Editing a minibinder against an Omp19 domain protein

The target is the alkaline proteinase inhibitor/outer membrane lipoprotein Omp19 domain-containing protein from Histidinibacterium lentulum.

Target sequence: MAQPVAGAPPQGTAPAPASLQERLSGSRLDLREQGGDAEPMTMLLNADGTSQTSVAGLTLTARWQATGDQLCQTDVRFMGMPSDDPSPQCVRVAVSGDRITMTGPGSDGDPETMTGTITPL

Starting minibinder: RRRRRRRLRRYSWLYRWFYRQILEILFQRLRRADDDGADELRRLIIEVMRAFDPDLAEVAAEFFRRRQ

Modelled complex:
């Protein structure tokens, strides 16, 4: 498999990621709202199952897991202070190449989508 | 003039999720804090709100002062 077949994603004999978990493990997501003045958001999805989400110098930490097409975070903390809410915080995701799309509930109840890039850590 | 009303964060649900998690954690702690801890938490809440919605942060700062 020395010569990658053009357009072959994960390349030849390298298996395609079997799951969203495998694809996102050890990655950085750079997310930005188009046309807005919001600060950039960075998510680190560490291979050890921890995550960091940062905006404007503020950081949330959590445990993360991806199952099916959902990325879920639990045990959300700010400055070490845990949330009292035990509910998993999940978002639907789609990955195409080095791009990721996240879909969640809009303020009207209609789905809202954000996009960003995936970079290996 | 009201173009920047606090609907901007609603168009980006992930940002709304981010700030909501922080503020919920801080308010949960504020409810349990003693007097010294409460002052620190109120300052932190206002700083987080200022990053998200400066007008709301001003309202919150005034509200906290009146509880003195």
């Amino acid at each position: 498999m020395a010569q990658p077949v053009a357009g072959a994603p994960p390349q030849g004999t390298a298996p395609a990621p079997a799951s969203l978990q495998e694809r996102l493990s050890g990655s950085r997501l750079d997310l930005r709202e188009q046309g807005g003045d919001a600060e950039p958001m960075t998510m680190l999805l560490n291979a050890d199952g921890t995550s960091q989400t940062s905006v404007a110098g503020l950081t949330l930490t959590a445990r993360w897991q991806a199952t099916g097409d959902q990325l879920c975070q639990t045990d959300v903390r700010f400055m070490g202070m845990p949330s009292d809410d035990p509910s998993p915080q999940c978002v639907r995701v789609a990955v195409s190449g080095d791009r990721i799309t996240m879909t969640g509930p809009g303020s009207d109840g209609d789905p809202e989508t954000m996009t960003g890039t995936i970079t290996p850590l | 003039r009201r173009r920047r009303r606090r609907r901007l964060r609603r168009y980006s649900w992930l940002y709304r999720w981010f700030y909501r998690q922080i503020l919920e954690i801080l308010f949960q702690r504020l409810r349990r804090a003693d007097d010294d801890g409460a002052d620190e938490l109120r300052r932190l809440i206002i700083e987080v709100m200022r990053a998200f919605d400066p007008d709301l942060a001003e309202v919150a700062a005034e509200f906290f002062r009146r509880r003195q």

All structures and binding changes here are computational predictions, not experimental observations.

The first design makes the binder edits R10N, F18W and L26F. On the first helix, F18 lies against target T53, S54, V55, L58 and L60, and L26 against target F78, while loop residue R10 grazes target E112. The combination is predicted to be severely damaging, so the starting design remains the current lead. W18 reaches target M41 and hydrogen-bonds to the T53 backbone, and F26 adds target M81, but binder Y19 loses target V55. The larger rings may fit poorly despite their added contacts.

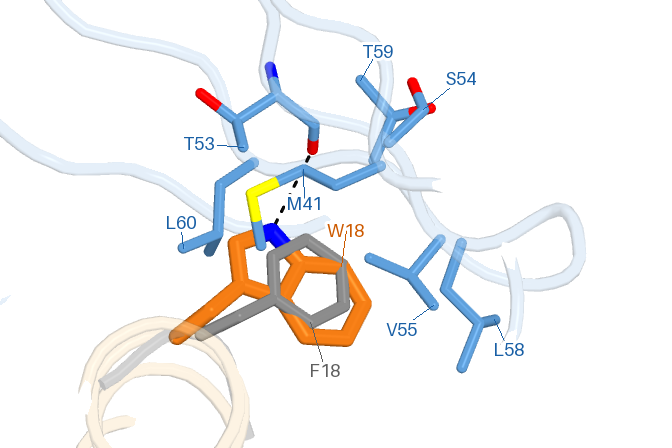
F18W among target T53, V55, L58 and L60, with the old side chain gray, the new one orange and target residues blue. The close-ups each come from a single predicted structure, whose polar contacts are dashed; some don't hold up in repeat predictions, and the text doesn't count them.

Next, F18W comes with R16K and Q21R. R16 forms a salt bridge with target E112 and a hydrogen bond to the P105 backbone, and Q21 rests on target L60 and V76. This too is predicted to be highly damaging. K16 holds no stable contact, and R21 trades target V76 for Q89. Losing arginine's polar links is a plausible cost, though the tryptophan shared with the previous design is also suspect.

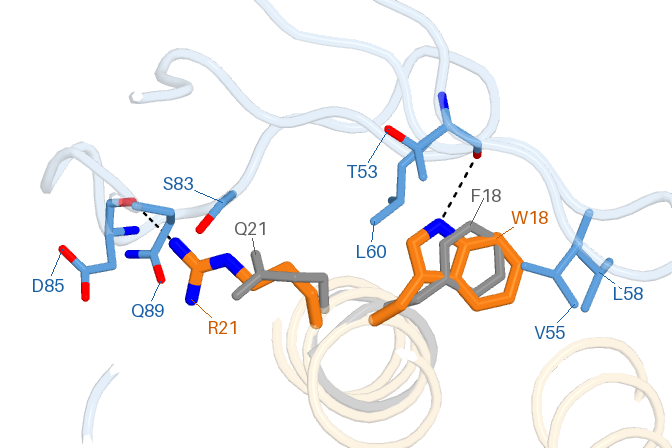
F18W and Q21R near target T53, V55, L60 and Q89.

Another design combines Y11R, Y15W and L26I. Y15 sits among target A38, E39, M41, V55 and M114, hydrogen-bonding to the E39 backbone. Y11 skims target E33 and E112, and L26 meets target F78. The edits are predicted to be tolerated but are not kept. W15 preserves the hydrogen bond and extends to target L31, R32 and E33, R11 meets target A38, and I26 retains F78. Tryptophan apparently can fill tyrosine's role as an aromatic hydrogen-bond donor.

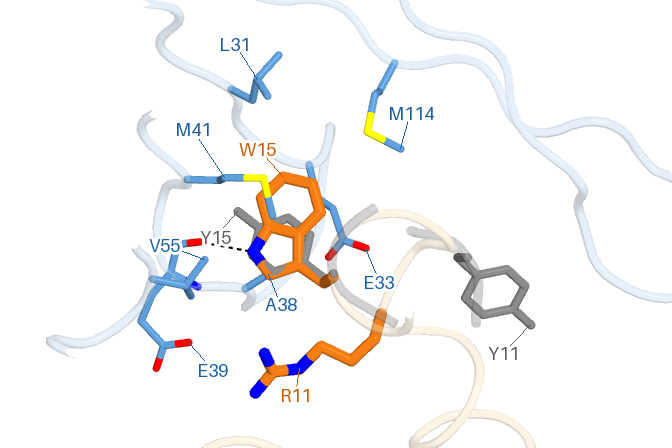
Y15W and Y11R beside target E33, A38, E39 and M41.

R10N, Y15I and I22Y alter the peripheral R10, the tyrosine bonded to target E39, and an isoleucine touching target L58, L60 and F78. The predicted effect is strongly damaging. I15 keeps target M41, V55 and M114 but cannot supply the hydrogen bond. Y22 bonds to the target L58 backbone, while binder W17 and F18 lose target L60 and L58, respectively, which suggests crowding.

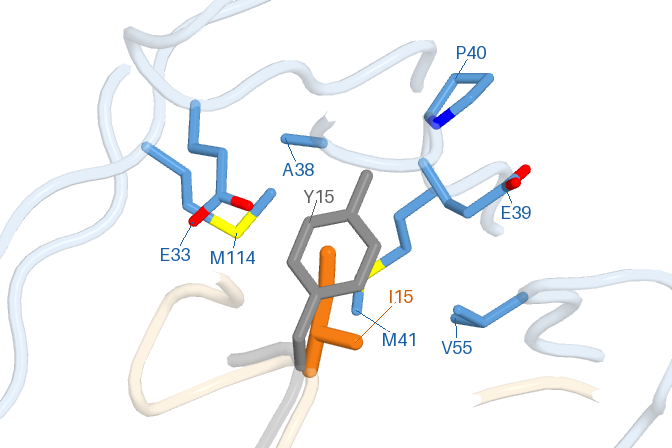
Y15I with target E39, M41, V55 and M114.

The same positions now receive R10H, Y15R and I22W, replacing side chains near target E112, M41 and L58, respectively. This design is predicted to be severely damaging. H10 has no lasting contact. R15 keeps the bond to target E39 and gains a salt bridge with E33, but leaves V55 and M114, while W22 retains only target F78. Polar gains seem unable to offset the lost hydrophobic packing.

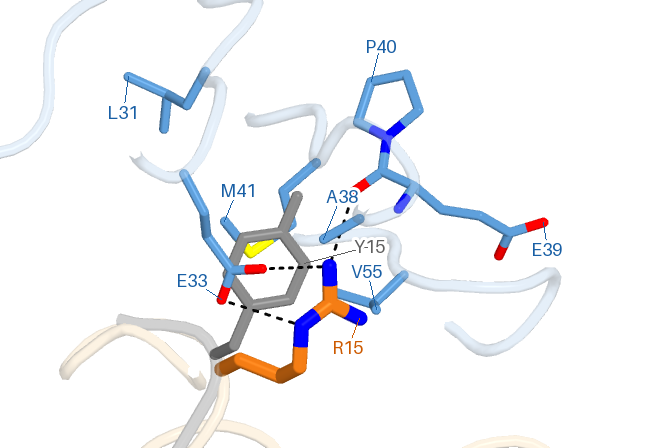
Y15R near target E33, E39, M41 and V55.

The next edits are R9E, W13F and R67L. W13 lies on target V91, G104 and P105, with its backbone bonded to E112. R9 brushes target D37 and A38, and R67 has no stable target partner. Together they are predicted to be advantageous, and all three enter the current lead. F13 keeps the backbone bond, leaves target P105 and adds packing against M102, T103, E112 and T113. E9 only grazes target S107, and L67 stays free. The smaller ring may seat better on these strands, although the change in charge could also contribute.

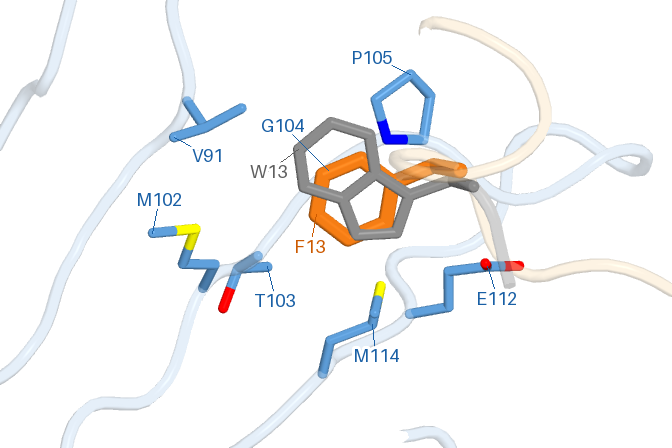
W13F against target V91, M102, G104 and E112.

On this new lead come Y11F, F18N and Q21R. Y11 lightly touches target E33 and E112, F18 covers the patch around target V55 and L58, and Q21 contacts target L60 and V76. The set is predicted to be very damaging. F11 meets target E39 and R21 forms a salt bridge with target D85, but N18 holds only L60. A small polar amide probably leaves the hydrophobic patch poorly covered.

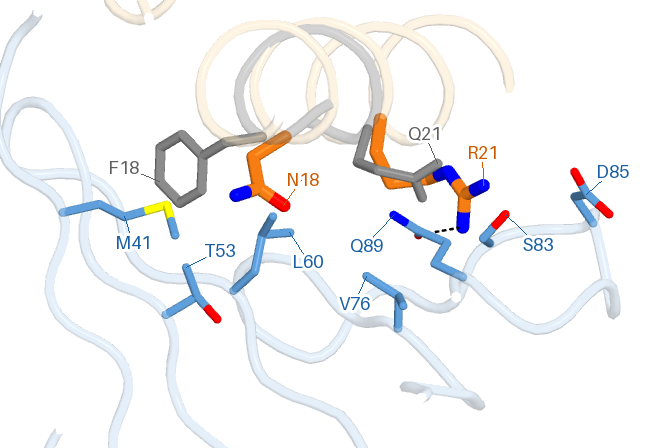
F18N and Q21R near target T53, L60, V76 and D85.

Y19F, I25M and R29V follow. Y19 touches target L58, I25 nestles against target loop residues R77, F78, M81, P82 and S83, and R29 meets M81. These conservative-looking helix edits are predicted to be severely damaging. F19 disengages, M25 exchanges target M81 for V76, and V29 keeps M81. Binder W17 also loses its hydrogen bond to target Q89. Such modest shifts do not readily explain so large an effect.

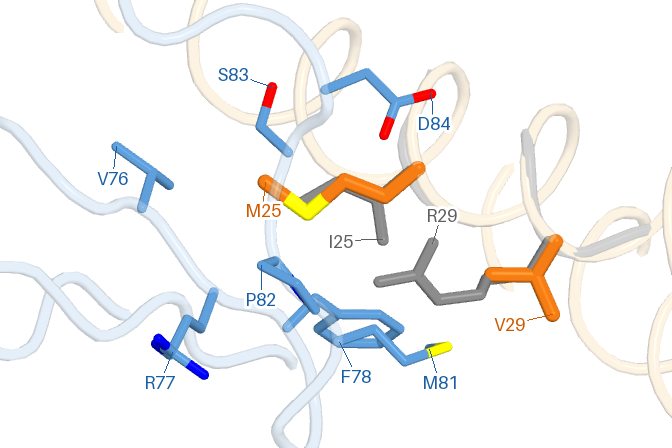
I25M and R29V along target V76, F78, M81 and P82.

A further design carries Y15M, I22F and Q28M. Y15 and Q28 bond to the backbones of target E39 and D84, respectively, and I22 sits between target L58, L60 and F78. In the prediction it is heavily damaging. M15 keeps only target M41 and V55, and both hydrogen bonds vanish, as does the salt bridge from binder R32 to target D84. F22 keeps isoleucine's partners and adds target T59, so the methionines look the likelier cause.

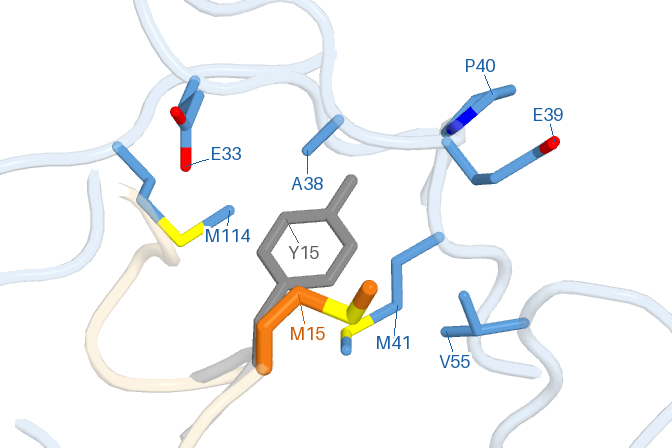
Y15M beside target E39, M41, V55 and M114.

R5N, Q28R and R29E change a loop residue with no stable contact, the glutamine on target D84, and the arginine on target M81. They are predicted to be tolerated, and the current lead stands. R28 forms a salt bridge with target D84 and bonds to the P82 backbone, while E29 still touches M81. These gains may be cancelled as binder I25 loses target R77 and F78, and binder R32 its bridge to D84.

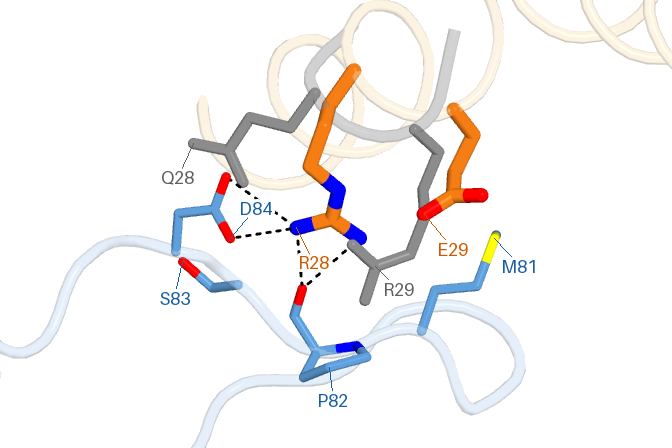
Q28R and R29E with target M81, P82 and D84.

Next are R16Y, F18G and I22F. R16 pairs with target E112 and lies along P105, G106 and S107, while F18 and I22 share target L58 and L60. The outcome is predicted to be severely damaging. The binder cannot be placed reliably on the target, so its new contacts are unknown. Glycine removes a central ring and tends to destabilize helices, either of which could contribute.

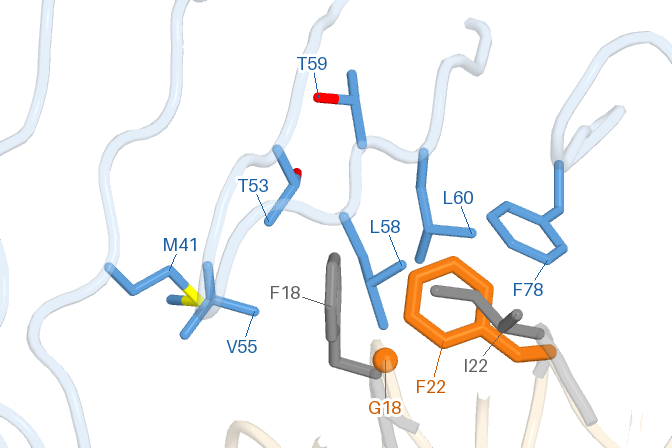
I22F and F18G with target V55, L58, L60 and F78.

F13I, Y15I and Q21S replace the ring on target V91 and M102, the ring on target E39 and M41, and the glutamine on target L60 and V76. The design is predicted to be damaging. I13 touches only target G104 and P105, I15 lacks the E39 hydrogen bond, and S21 scarcely reaches its neighbors. The smaller side chains probably underfill the site.

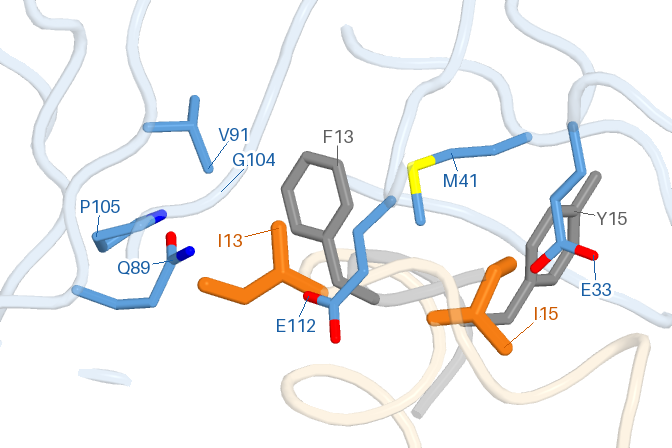
Y15I and F13I near target M41, V91, G104 and P105.

Another design brings together R10E, Q28R and V48T. R10 grazes target E33, Q28 bonds to the target D84 backbone, and V48, on the second helix, touches target L58. It is predicted to be advantageous and becomes the current lead. R28 forms a salt bridge with D84, while E10 and T48 keep their predecessors' contacts. Binder E9 and S12 gain hydrogen bonds to target S107 and E33, respectively. A better-seated binder loop may matter, since Q28R brought no net gain alongside different edits.

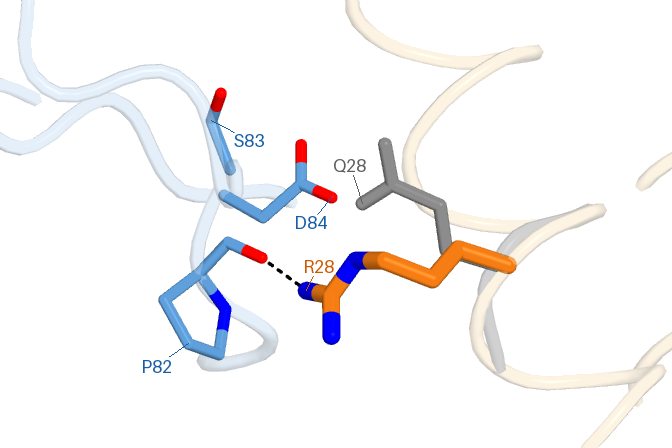
Q28R beside target P82, S83 and D84.

S12H, F18R and Q21V are applied to that lead. S12 hydrogen-bonds to target E33 and E112, F18 covers target V55, L58 and L60, and Q21 meets target L60 and V76. The edits are predicted to be strongly damaging. H12 makes new bonds to the target backbone, and V21 keeps glutamine's partners. R18 bonds to the backbones of target T53 and L58 but puts a charge on a hydrophobic patch, a likely penalty. Binder F13 also slips off target M102 and T103.

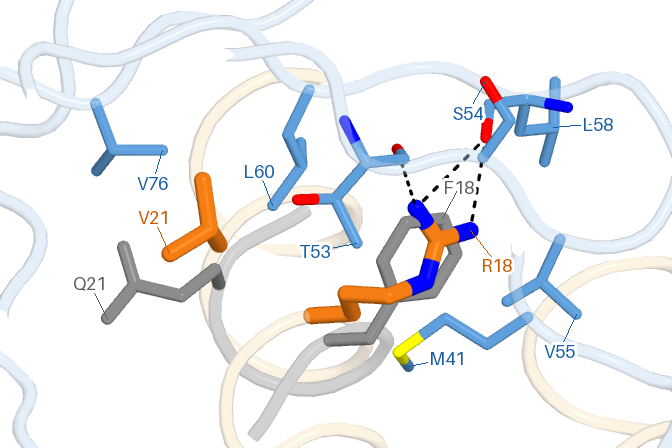
F18R and Q21V among target T53, L58, L60 and V76.

S12K, R16W and Y19I replace the serine bonded to target E33, the arginine paired with target E112, and the tyrosine on target L58. The predicted result is damaging. K12 bonds to the target T113 backbone in place of serine's partners, W16 and I19 make no stable contacts, and binder E9 loses target S107. A thinner polar network is a plausible reason.

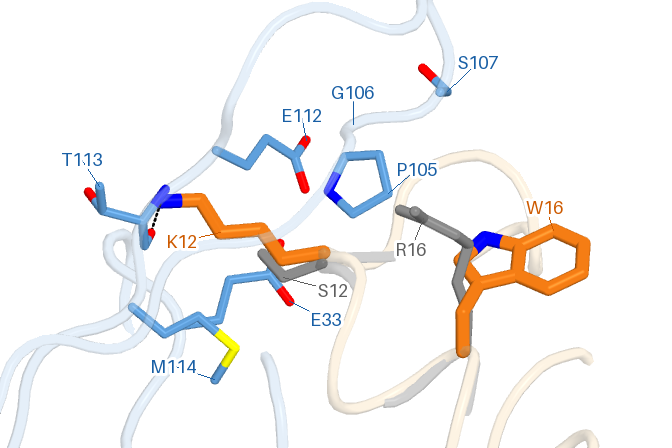
S12K and R16W near target E33, S107, E112 and T113.

In the design with L8I, Q21E and E40R, only Q21 starts with stable contacts, to target L60 and V76. The edits are predicted to be tolerated and are not carried forward. E21 keeps both partners, I8 stays free, and R40 brushes target M79, while binder W17 loses its hydrogen bond to target Q89. Glutamate's similar shape probably preserves the packing.

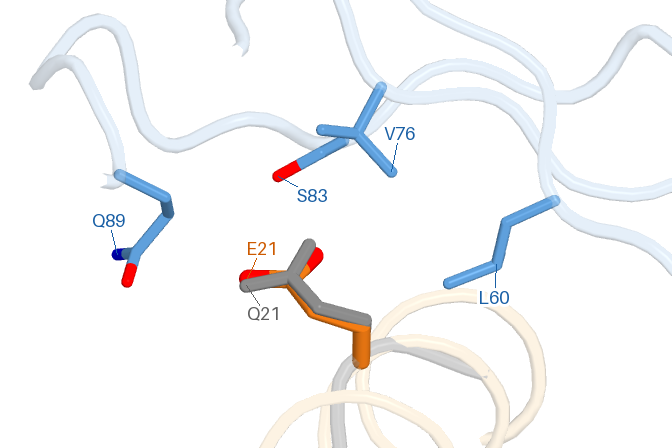
Q21E with target L60, V76, S83 and Q89.

The best design overall carries R9E, R10E, W13F, Q28R, V48T and R67L. It is predicted to bind better than the start, with a confidently modelled interface.

Final sequence: RRRRRRRLEEYSFLYRWFYRQILEILFRRLRRADDDGADELRRLIIETMRAFDPDLAEVAAEFFRRLQ

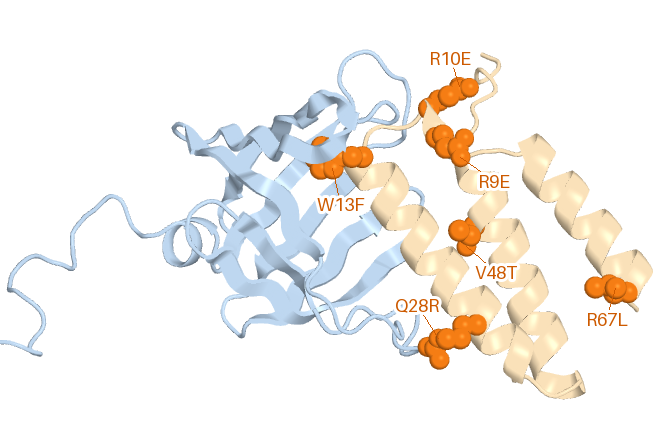
The final complex, with the target pale blue, the binder pale orange and side chains that differ from the start as orange spheres.

The predictions favor a binder whose first helix lays closely fitting hydrophobic side chains across the target's strands. That means phenylalanine at binder position 13 against target V91 and M102, tyrosine or tryptophan at 15 to cover target M41 and bond to the E39 backbone, and phenylalanine at 18 on target V55, L58 and L60. Isoleucines at 22 and 25 extend this face to the target loop around F78 and M81, and glutamine or glutamate suits position 21.

Around that core, the favored polar links run from binder S12 to target E33, binder R16 to target E112, and binder R28 to target D84. Both advantageous designs also replace an arginine with glutamate in the binder's N-terminal loop.

The predictions disfavor designs with larger, smaller or charged replacements for F18, nonaromatic residues at 15, aromatic rings at 22, or no arginine at 16, even when new contacts appear. Because the edits always come in groups, each preference for an individual position remains an inference.